Engineer: The site mixes cysteine- and histidine-bearing loops with acidic side chains and a few hydrophobic ones, so a binder must replace water around polar groups while covering the oily patches. It belongs to the Rieske iron-sulfur subunit of the cytochrome bc1 complex from Actinomycetota, and our binder is a nanobody.

Target sequence: MSAVGGAGGGRTAVADVDASAPVGTVVPAELDGLPVTVVRHEGGWVVVDDECTHAACPFGADGEVFDGHVLACNCHGSEFDLRTGEVLLGPAERALTVRALAVVEGRLVVAGDGPADRP

Starting nanobody: QVQLVESGGGLVQPGGSLRLSCAASGFTLSNYVVNWYRQVPGQGLEWVTSIDVDGDAEYADSVKGRFTVSRDNPKSTVSLQMNSLKPEDTGVYYCMAFLKRQLQPKHWGQGTQVTVSS

Computed backbone of the complex, before any changes:
Amino acid sequence: MSAVGGAGGGRTAVADVDASAPVGTVVPAELDGLPVTVVRHEGGWVVVDDECTHAACPFGADGEVFDGHVLACNCHGSEFDLRTGEVLLGPAERALTVRALAVVEGRLVVAGDGPADRP
Amino acid sequence: QVQLVESGGGLVQPGGSLRLSCAASGFTLSNYVVNWYRQVPGQGLEWVTSIDVDGDAEYADSVKGRFTVSRDNPKSTVSLQMNSLKPEDTGVYYCMAFLKRQLQPKHWGQGTQVTVSS
């Protein structure tokens, strides 16, 4: 495996999913040994940390997607824009870190700008 | 009809108190998380407090120690006791209720005005 480094990520597989899964698909996964949540929104696939920034409620278990791009936490009702990570409705105050995923040979991988990922 | 209605707003001097109520009709609040938000002039919607189905509450730092939220499930109401009010607490207060484990049906009230002015 090429050592791209933790920050580069274009070769790091996150999950095996059906690339044709519909908008609103929310899948628990693991990235670098940490729980994450993979989400299909209208703009594509992304990965976020599994925990809501307010109270650490897991998105993989309790997250829902609305309006094609809004990720809602069903613990306290916080909402986030999956395109940017921006908080749309509190109690959360901190944005999610959102990382785009690409489909490569039936796997979701973190998109990167490494030597293997040419546009 | 399913409705959520806020009441209890008004004009109060700094240091005063108000008690807001959030009442459900057409449904019961016993399985709902209830949040309070306020819209402060010139700013967006600010989260104030949440109360979970078991009565556990959380508060924004700006109101902690001054506001207390409670629920009365037999009456399908949630109350917000606001003490030691400050001019920066002025705004329209909304309650919002949502039910876990279903599509997120958010019920919003129409708001009640709180004005803190000397």

How do they meet?

Analyst: Every structure and binding effect here is a prediction, not a measurement. Numbering runs sequentially along each chain, without an antibody scheme.

The nanobody's Asn35 in CDR1 hydrogen-bonds to the backbone of target His76, and Glu58 in CDR2 bonds to target His54. In CDR3, Phe98 covers target Cys75, His76 and Gly77, Gln104 rests on target Phe66, and Lys106 forms a salt bridge with target Glu79. Framework residues Tyr37, Trp47 and Trp108 lie against the target's Leu89–Pro91 loop.

Engineer: Taking this design as the running best, how would you tag Gln104→Thr in CDR3: better, worse or tie?

Analyst: A predicted tie. The shorter threonine only grazes target Glu64 and Phe66, giving up glutamine's closer fit against Phe66. That fit seems to contribute little. The starting design stays.

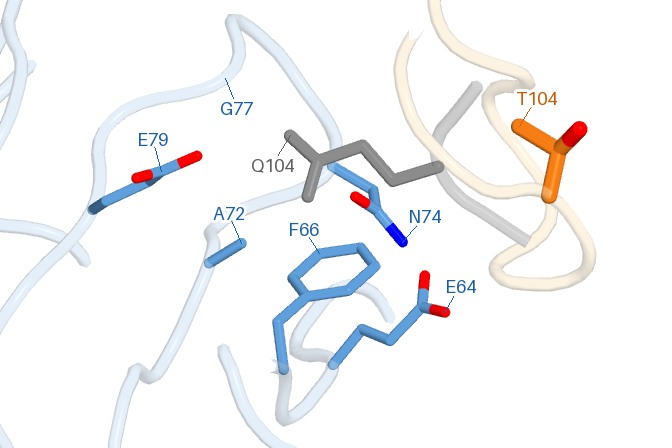
Gln104→Thr near target Glu64 and Phe66, with the old side chain gray, the new one orange and target residues blue. Here and below, any dashes link polar atoms that lie close in one sampled model; the discussion ignores those that don't recur across predictions.

Engineer: Is predicted binding diminished by Gln102→Arg, also in CDR3?

Analyst: No, it is essentially undiminished. Glutamine brushes target Glu64, while arginine brushes target Asn74 and finds no acidic partner for its charge. We keep glutamine.

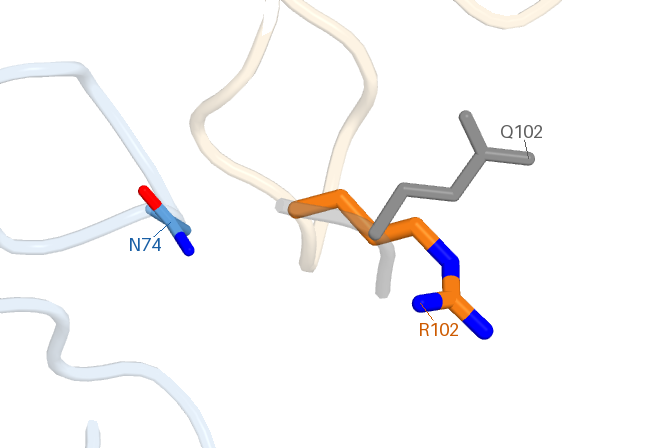
Gln102→Arg near target Asn74, with the old binder laid onto the new pose.

Engineer: Does Gln102→Val represent an improvement?

Analyst: No; predicted binding is neither better nor worse. Valine also just skims target Asn74. The binder's Arg101 gains a salt bridge to target Asp62 and a backbone bond to Asn74, without net benefit. Position 102 appears tolerant, and the running best is unchanged.

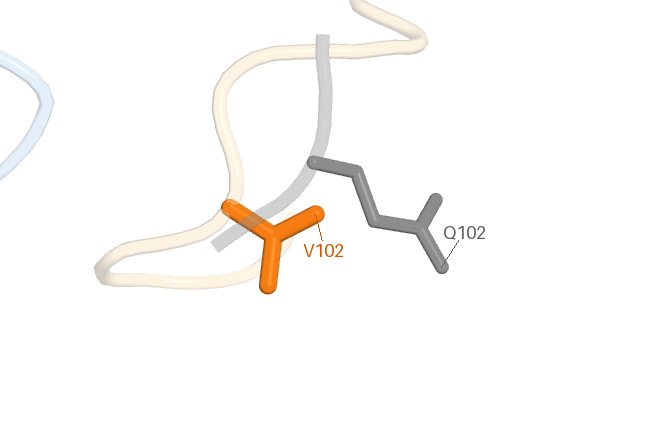
Gln102→Val, with no target residue close enough to be drawn.

Engineer: Which tag fits Asn35→Asp in CDR1?

Analyst: Far worse, by prediction. Asparagine bonds to the backbone of target His76, whereas the aspartate variant cannot be placed reliably. Aspartate has nearly the same shape but trades a hydrogen-bond donor for a negative charge, probably a poor match for that backbone. Asn35 stays.

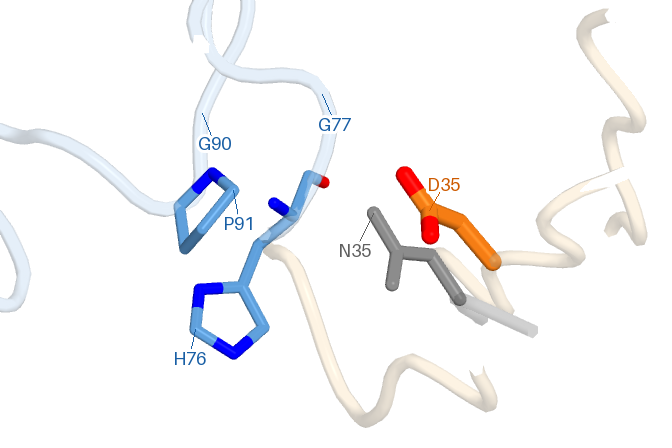
Asn35→Asp beside target His76, Gly77, Gly90 and Pro91.

Engineer: Do Glu58→Tyr in CDR2 and Phe98→Tyr in CDR3 together diminish binding?

Analyst: Yes, predicted binding is diminished. The original residues bond to target His54 and cover target Cys75 through Gly77, respectively. The variant's pose is too uncertain to show what replaces those contacts or which tyrosine is responsible. Neither is kept.

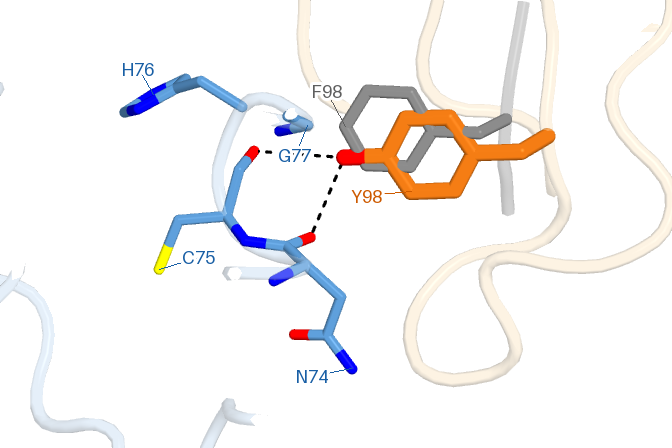
Phe98→Tyr beside target Asn74 through Gly77.

Engineer: Is Val33→Pro in CDR1 with Ser50→Arg in CDR2 an improvement?

Analyst: No, a large predicted regression, and both are dropped. Valine lightly meets target Cys75, and serine lightly meets target His76 and Pro91; the variant has no dependable pose. Proline could distort the backbone, or arginine could overfill the space that serine occupies.

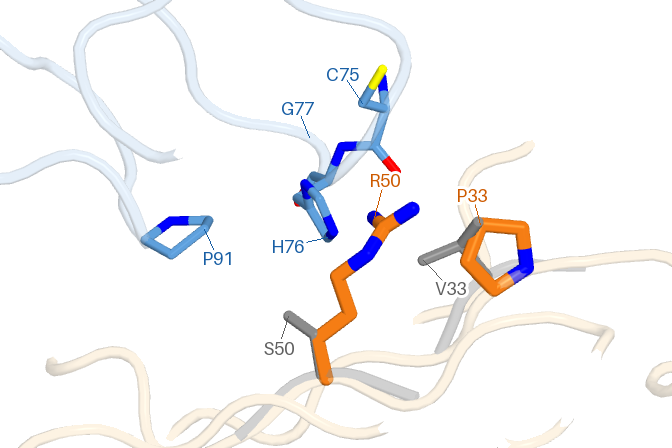
Val33→Pro and Ser50→Arg near target Cys75, His76 and Pro91, with the variant laid onto the earlier pose.

Engineer: Better, worse or tie for Phe98→Thr?

Analyst: A predicted tie. Threonine only skims target His76 and Gly77, which the ring covered. Meanwhile the binder's Val33 settles against His76 and Arg101 pairs with target Asp62, perhaps compensating. Phenylalanine remains, though it seems replaceable.

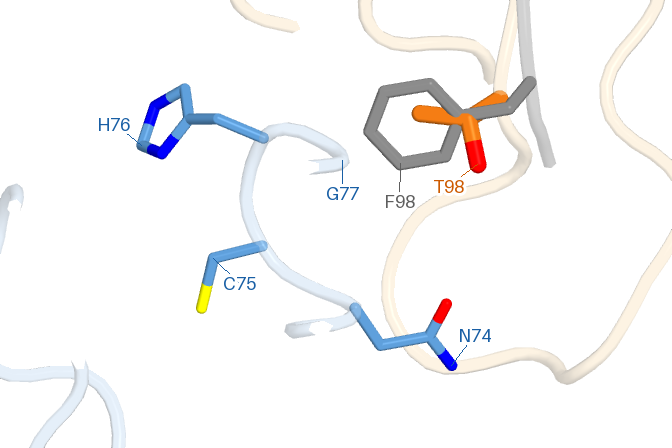
Phe98→Thr beside target Asn74 through Gly77.

Engineer: Is binding diminished in the Glu58→Gln variant?

Analyst: No, it is predicted to hold steady. Glutamine preserves the hydrogen bond to target His54 and also leans on target His76, suggesting that the negative charge is dispensable. The running best stands.

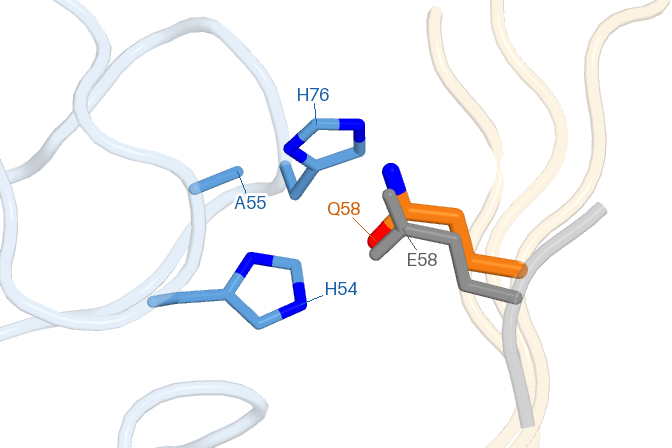
Glu58→Gln near target His54, Ala55 and His76.

Engineer: Does Arg101→Tyr with Lys106→Arg, both in CDR3, improve on it?

Analyst: Yes, a predicted improvement, and both carry into the new running best. Arg101 has no lasting contact in the starting design, whereas tyrosine lies against target Asp62 and Cys75 and bonds backbone to backbone with target Asn74.

Arg106 retains lysine's salt bridge to target Glu79, and also rests on target Gly77 and bonds to its backbone. Arginine's broad guanidinium can serve several partners at once, which may help, but this round cannot divide the credit.

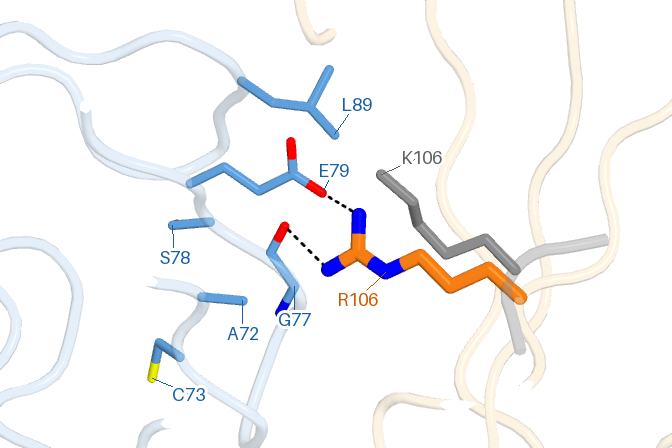
Lys106→Arg near target Cys73, Gly77 and Glu79.

Engineer: What tag does Phe98→Tyr with Tyr101→Leu get?

Analyst: A tie in the predictions. Tyr98 adds hydrogen bonds to the target backbone from Asn74 through Gly77. Leu101 merely grazes Asn74, losing the backbone bond and the ring's contacts with target Asp62 and Cys75. Gain and loss may cancel, and neither substitution is kept.

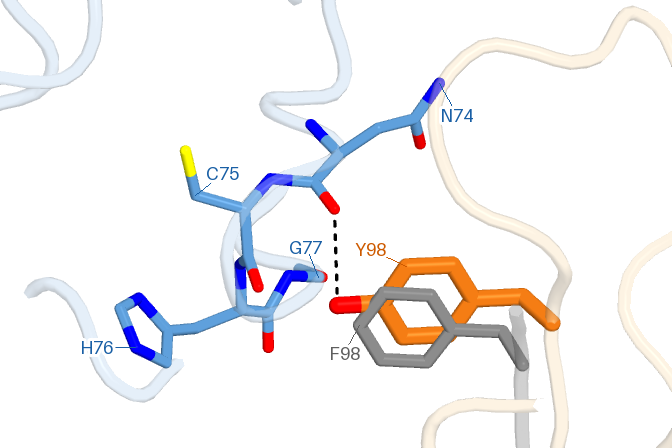
Phe98→Tyr alongside target Asn74, Cys75, His76 and Gly77.

Engineer: Does Val33→Gln with Glu58→Lys diminish binding?

Analyst: Yes, it is predicted to weaken, so both are dropped. Gln33 gains a bond to the backbone of target His76, but Lys58 loses the bond to target His54 and finds no steady partner. That loss is a plausible cause, though the pair leaves it unproven.

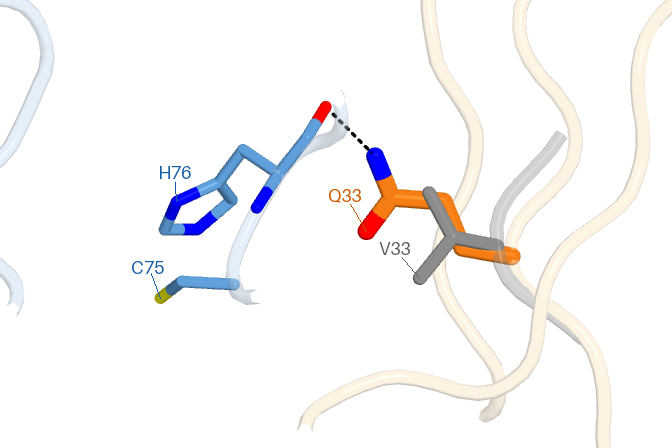
Val33→Gln near target Cys75 and His76.

Engineer: Is Phe98→Ser with Gln102→Ser an improvement?

Analyst: No, a predicted regression. Ser98 lets go of target Cys75 through Gly77, and Ser102 remains peripheral, near target Glu64 and Asn74. New contacts elsewhere with the target's histidines fall short. Since threonine is tolerated at 98, serine may simply be too small, although its effect is not isolated. We keep neither.

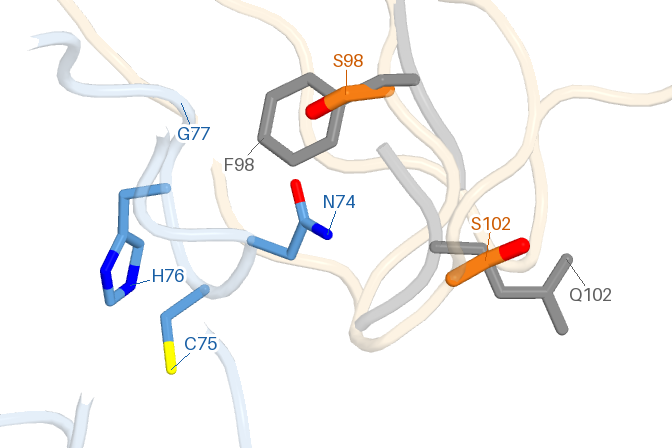
Phe98→Ser and Gln102→Ser near target Asn74 through Gly77.

Engineer: How would you tag Val33→Arg?

Analyst: A computed tie. Where valine only brushes target Cys75, arginine bonds to its backbone and to target His76. However, the binder's Tyr101 loses contact with Cys75, possibly offsetting the gain. Valine stays.

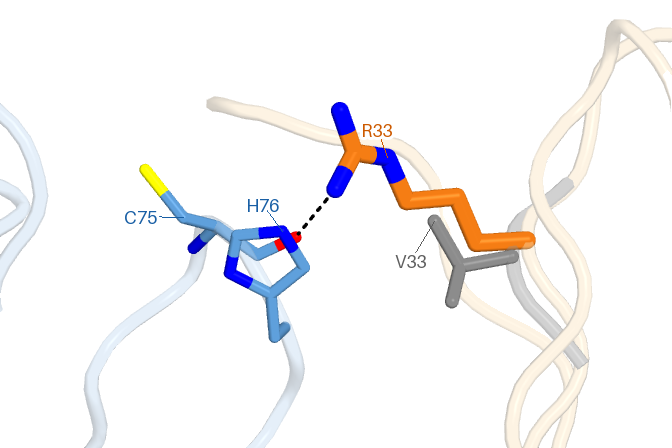
Val33→Arg beside target Cys75 and His76.

Engineer: Is binding diminished by Ser50→Arg with Arg106→Ile?

Analyst: Yes, sharply in the predictions, and both are discarded. No trustworthy pose emerges. Isoleucine cannot reproduce arginine's salt bridge to target Glu79 or its bond to target Gly77, and Arg50 puts bulk where serine just reaches target Pro91. Both variants containing Arg50 fare much worse, but each carries another suspect.

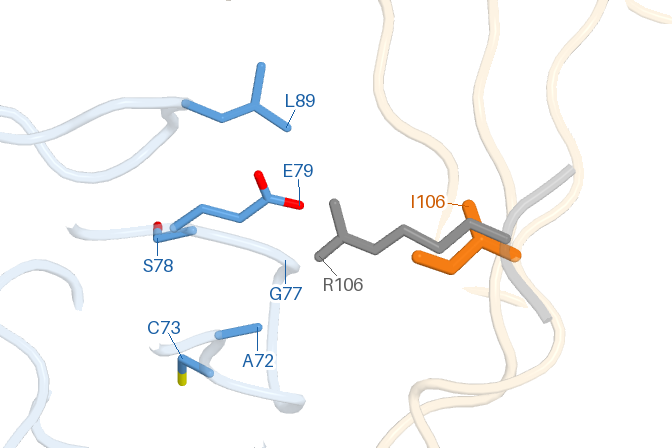
Arg106→Ile near target Cys73, Gly77 and Glu79.

Engineer: Does Leu103→Arg in CDR3 represent an improvement?

Analyst: Yes, a predicted improvement, making it the running best. Leucine rests on target Glu64 and bonds through its backbone to target Asn74. Arginine gives up that bond but lies along target Gly63 and Glu64 and bonds to the Gly63 backbone. A long, positive donor plausibly suits this acidic edge, although no salt bridge appears.

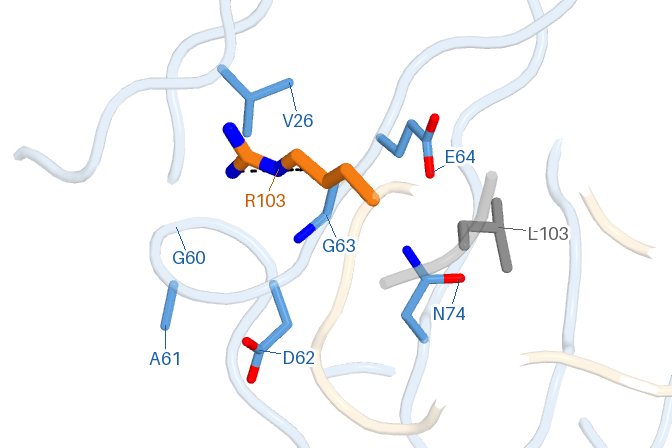
Leu103→Arg near target Asp62, Gly63 and Glu64, with the old binder laid onto the new pose.

Engineer: Better, worse or tie for Val33→Leu?

Analyst: Worse, as modelled. Leucine makes only the same faint contact with target Cys75, while the binder's Phe98 loses contact with target Asn74. Perhaps extra bulk disturbs its neighbours without arginine's compensating hydrogen bonds. Valine is retained.

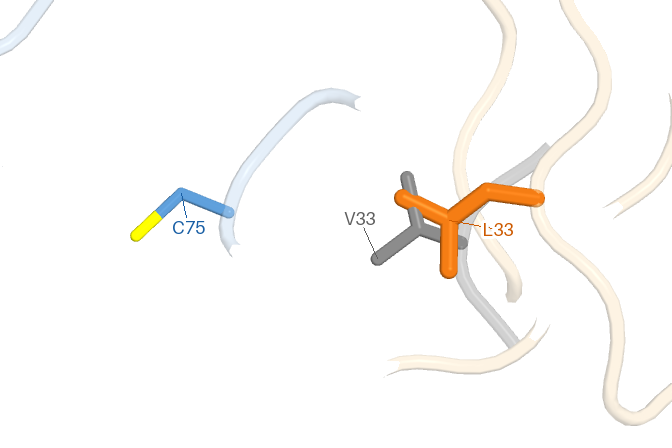
Val33→Leu beside target Cys75.

Engineer: Do Val33→Pro and Phe98→Tyr together diminish binding?

Analyst: Yes, predicted binding falls greatly. Pro33 meets target His76 and Tyr98 bonds to target Asn74, but the pose shifts. The binder's Lys100 leaves target Cys75, and Tyr101 loses target Asp62 and its backbone bond to Asn74. Proline is the likelier cause, since Tyr98 appears in an earlier tie, but that is an inference. Neither carries forward.

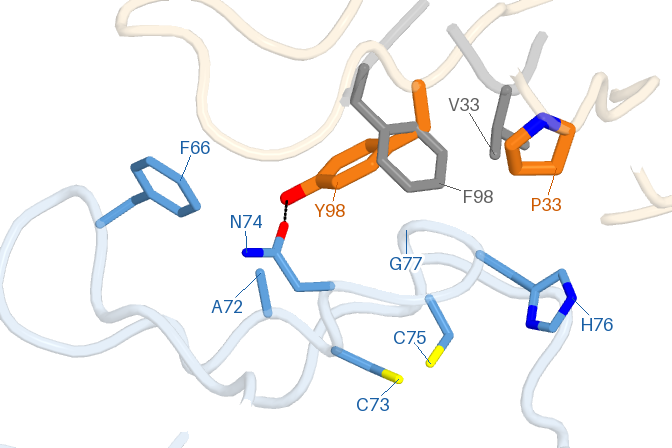
Val33→Pro and Phe98→Tyr near target Asn74 through Gly77.

Engineer: Is Leu29→Gly in CDR1 an improvement?

Analyst: Yes, a predicted improvement, and the new running best. Neither residue steadily touches the target, so direct contacts do not explain it. The binder's Asp52 gains a hydrogen bond to target His76, perhaps because glycine lets the loops settle differently.

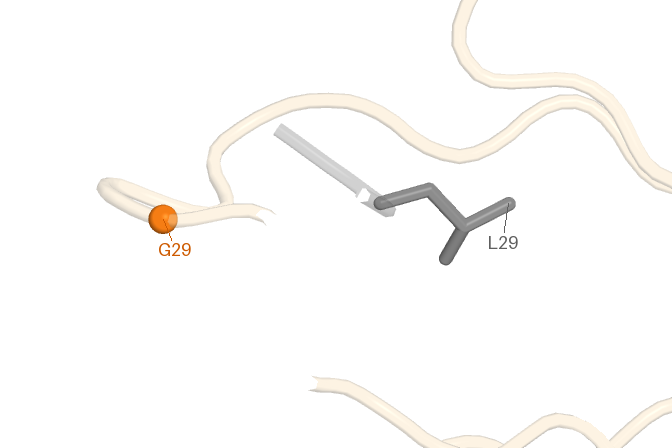
Leu29→Gly with the old binder laid onto the new pose and no target residue close enough to be drawn.

Engineer: Which tag goes to Asp52→Ile in CDR2 with Lys100→Tyr in CDR3?

Analyst: Worse, by prediction, so neither is kept. Isoleucine loses aspartate's bond to target His76 and only grazes it, while tyrosine rests on target Cys75 as lysine does. The binder's Gln104 gains a backbone bond to target Glu64. The missing histidine bond may explain the decline, though neither substitution is isolated.

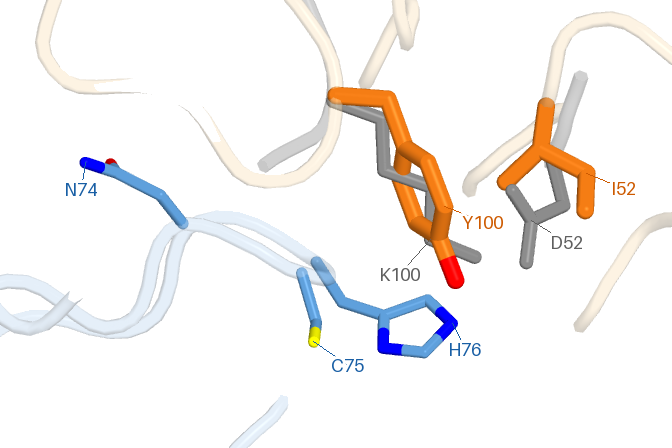
Asp52→Ile and Lys100→Tyr near target Asn74, Cys75 and His76.

Engineer: Which design comes out best overall?

Analyst: The one carrying Leu29→Gly, Arg101→Tyr, Leu103→Arg and Lys106→Arg. It is predicted to bind far better than the start, with a confidently modelled interface.

Final nanobody: QVQLVESGGGLVQPGGSLRLSCAASGFTGSNYVVNWYRQVPGQGLEWVTSIDVDGDAEYADSVKGRFTVSRDNPKSTVSLQMNSLKPEDTGVYYCMAFLKYQRQPRHWGQGTQVTVSS

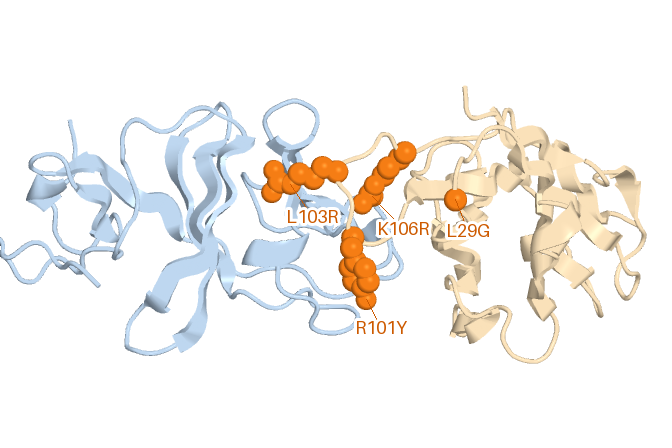
The whole final complex, with the target pale blue, the binder pale orange and side chains that differ from the start as orange spheres.

Engineer: So what does this target want from a binder?

Analyst: The predictions favor hydrogen-bonding partners around its histidines: a neutral amide at binder position 35, aspartate at 52, and glutamate or glutamine at 58. They favor CDR3 covering the target's Asn74–Gly77 loop with Phe98, Lys100 and Tyr101, though 98 tolerates threonine. Arginines suit the acidic flanks, with Arg103 beside target Gly63 and Glu64, and Arg106 linking target Glu79 to the Cys73 and Gly77 backbone.

Framework Tyr37, Leu45, Trp47 and Trp108 supply hydrophobic cover for target Leu89 through Pro91, though no round varies them. Glycine at 29 seems to help indirectly, while 102 and 104 appear forgiving.

The predictions argue against aspartate at 35 and leucine at 33. Less certainly, because these changes come in pairs, they disfavor proline at 33, arginine at 50, serine at 98, and losing the polar contacts at 52, 58 or 106. Added hydrogen bonds do not guarantee a predicted gain, especially when neighbouring contacts are displaced.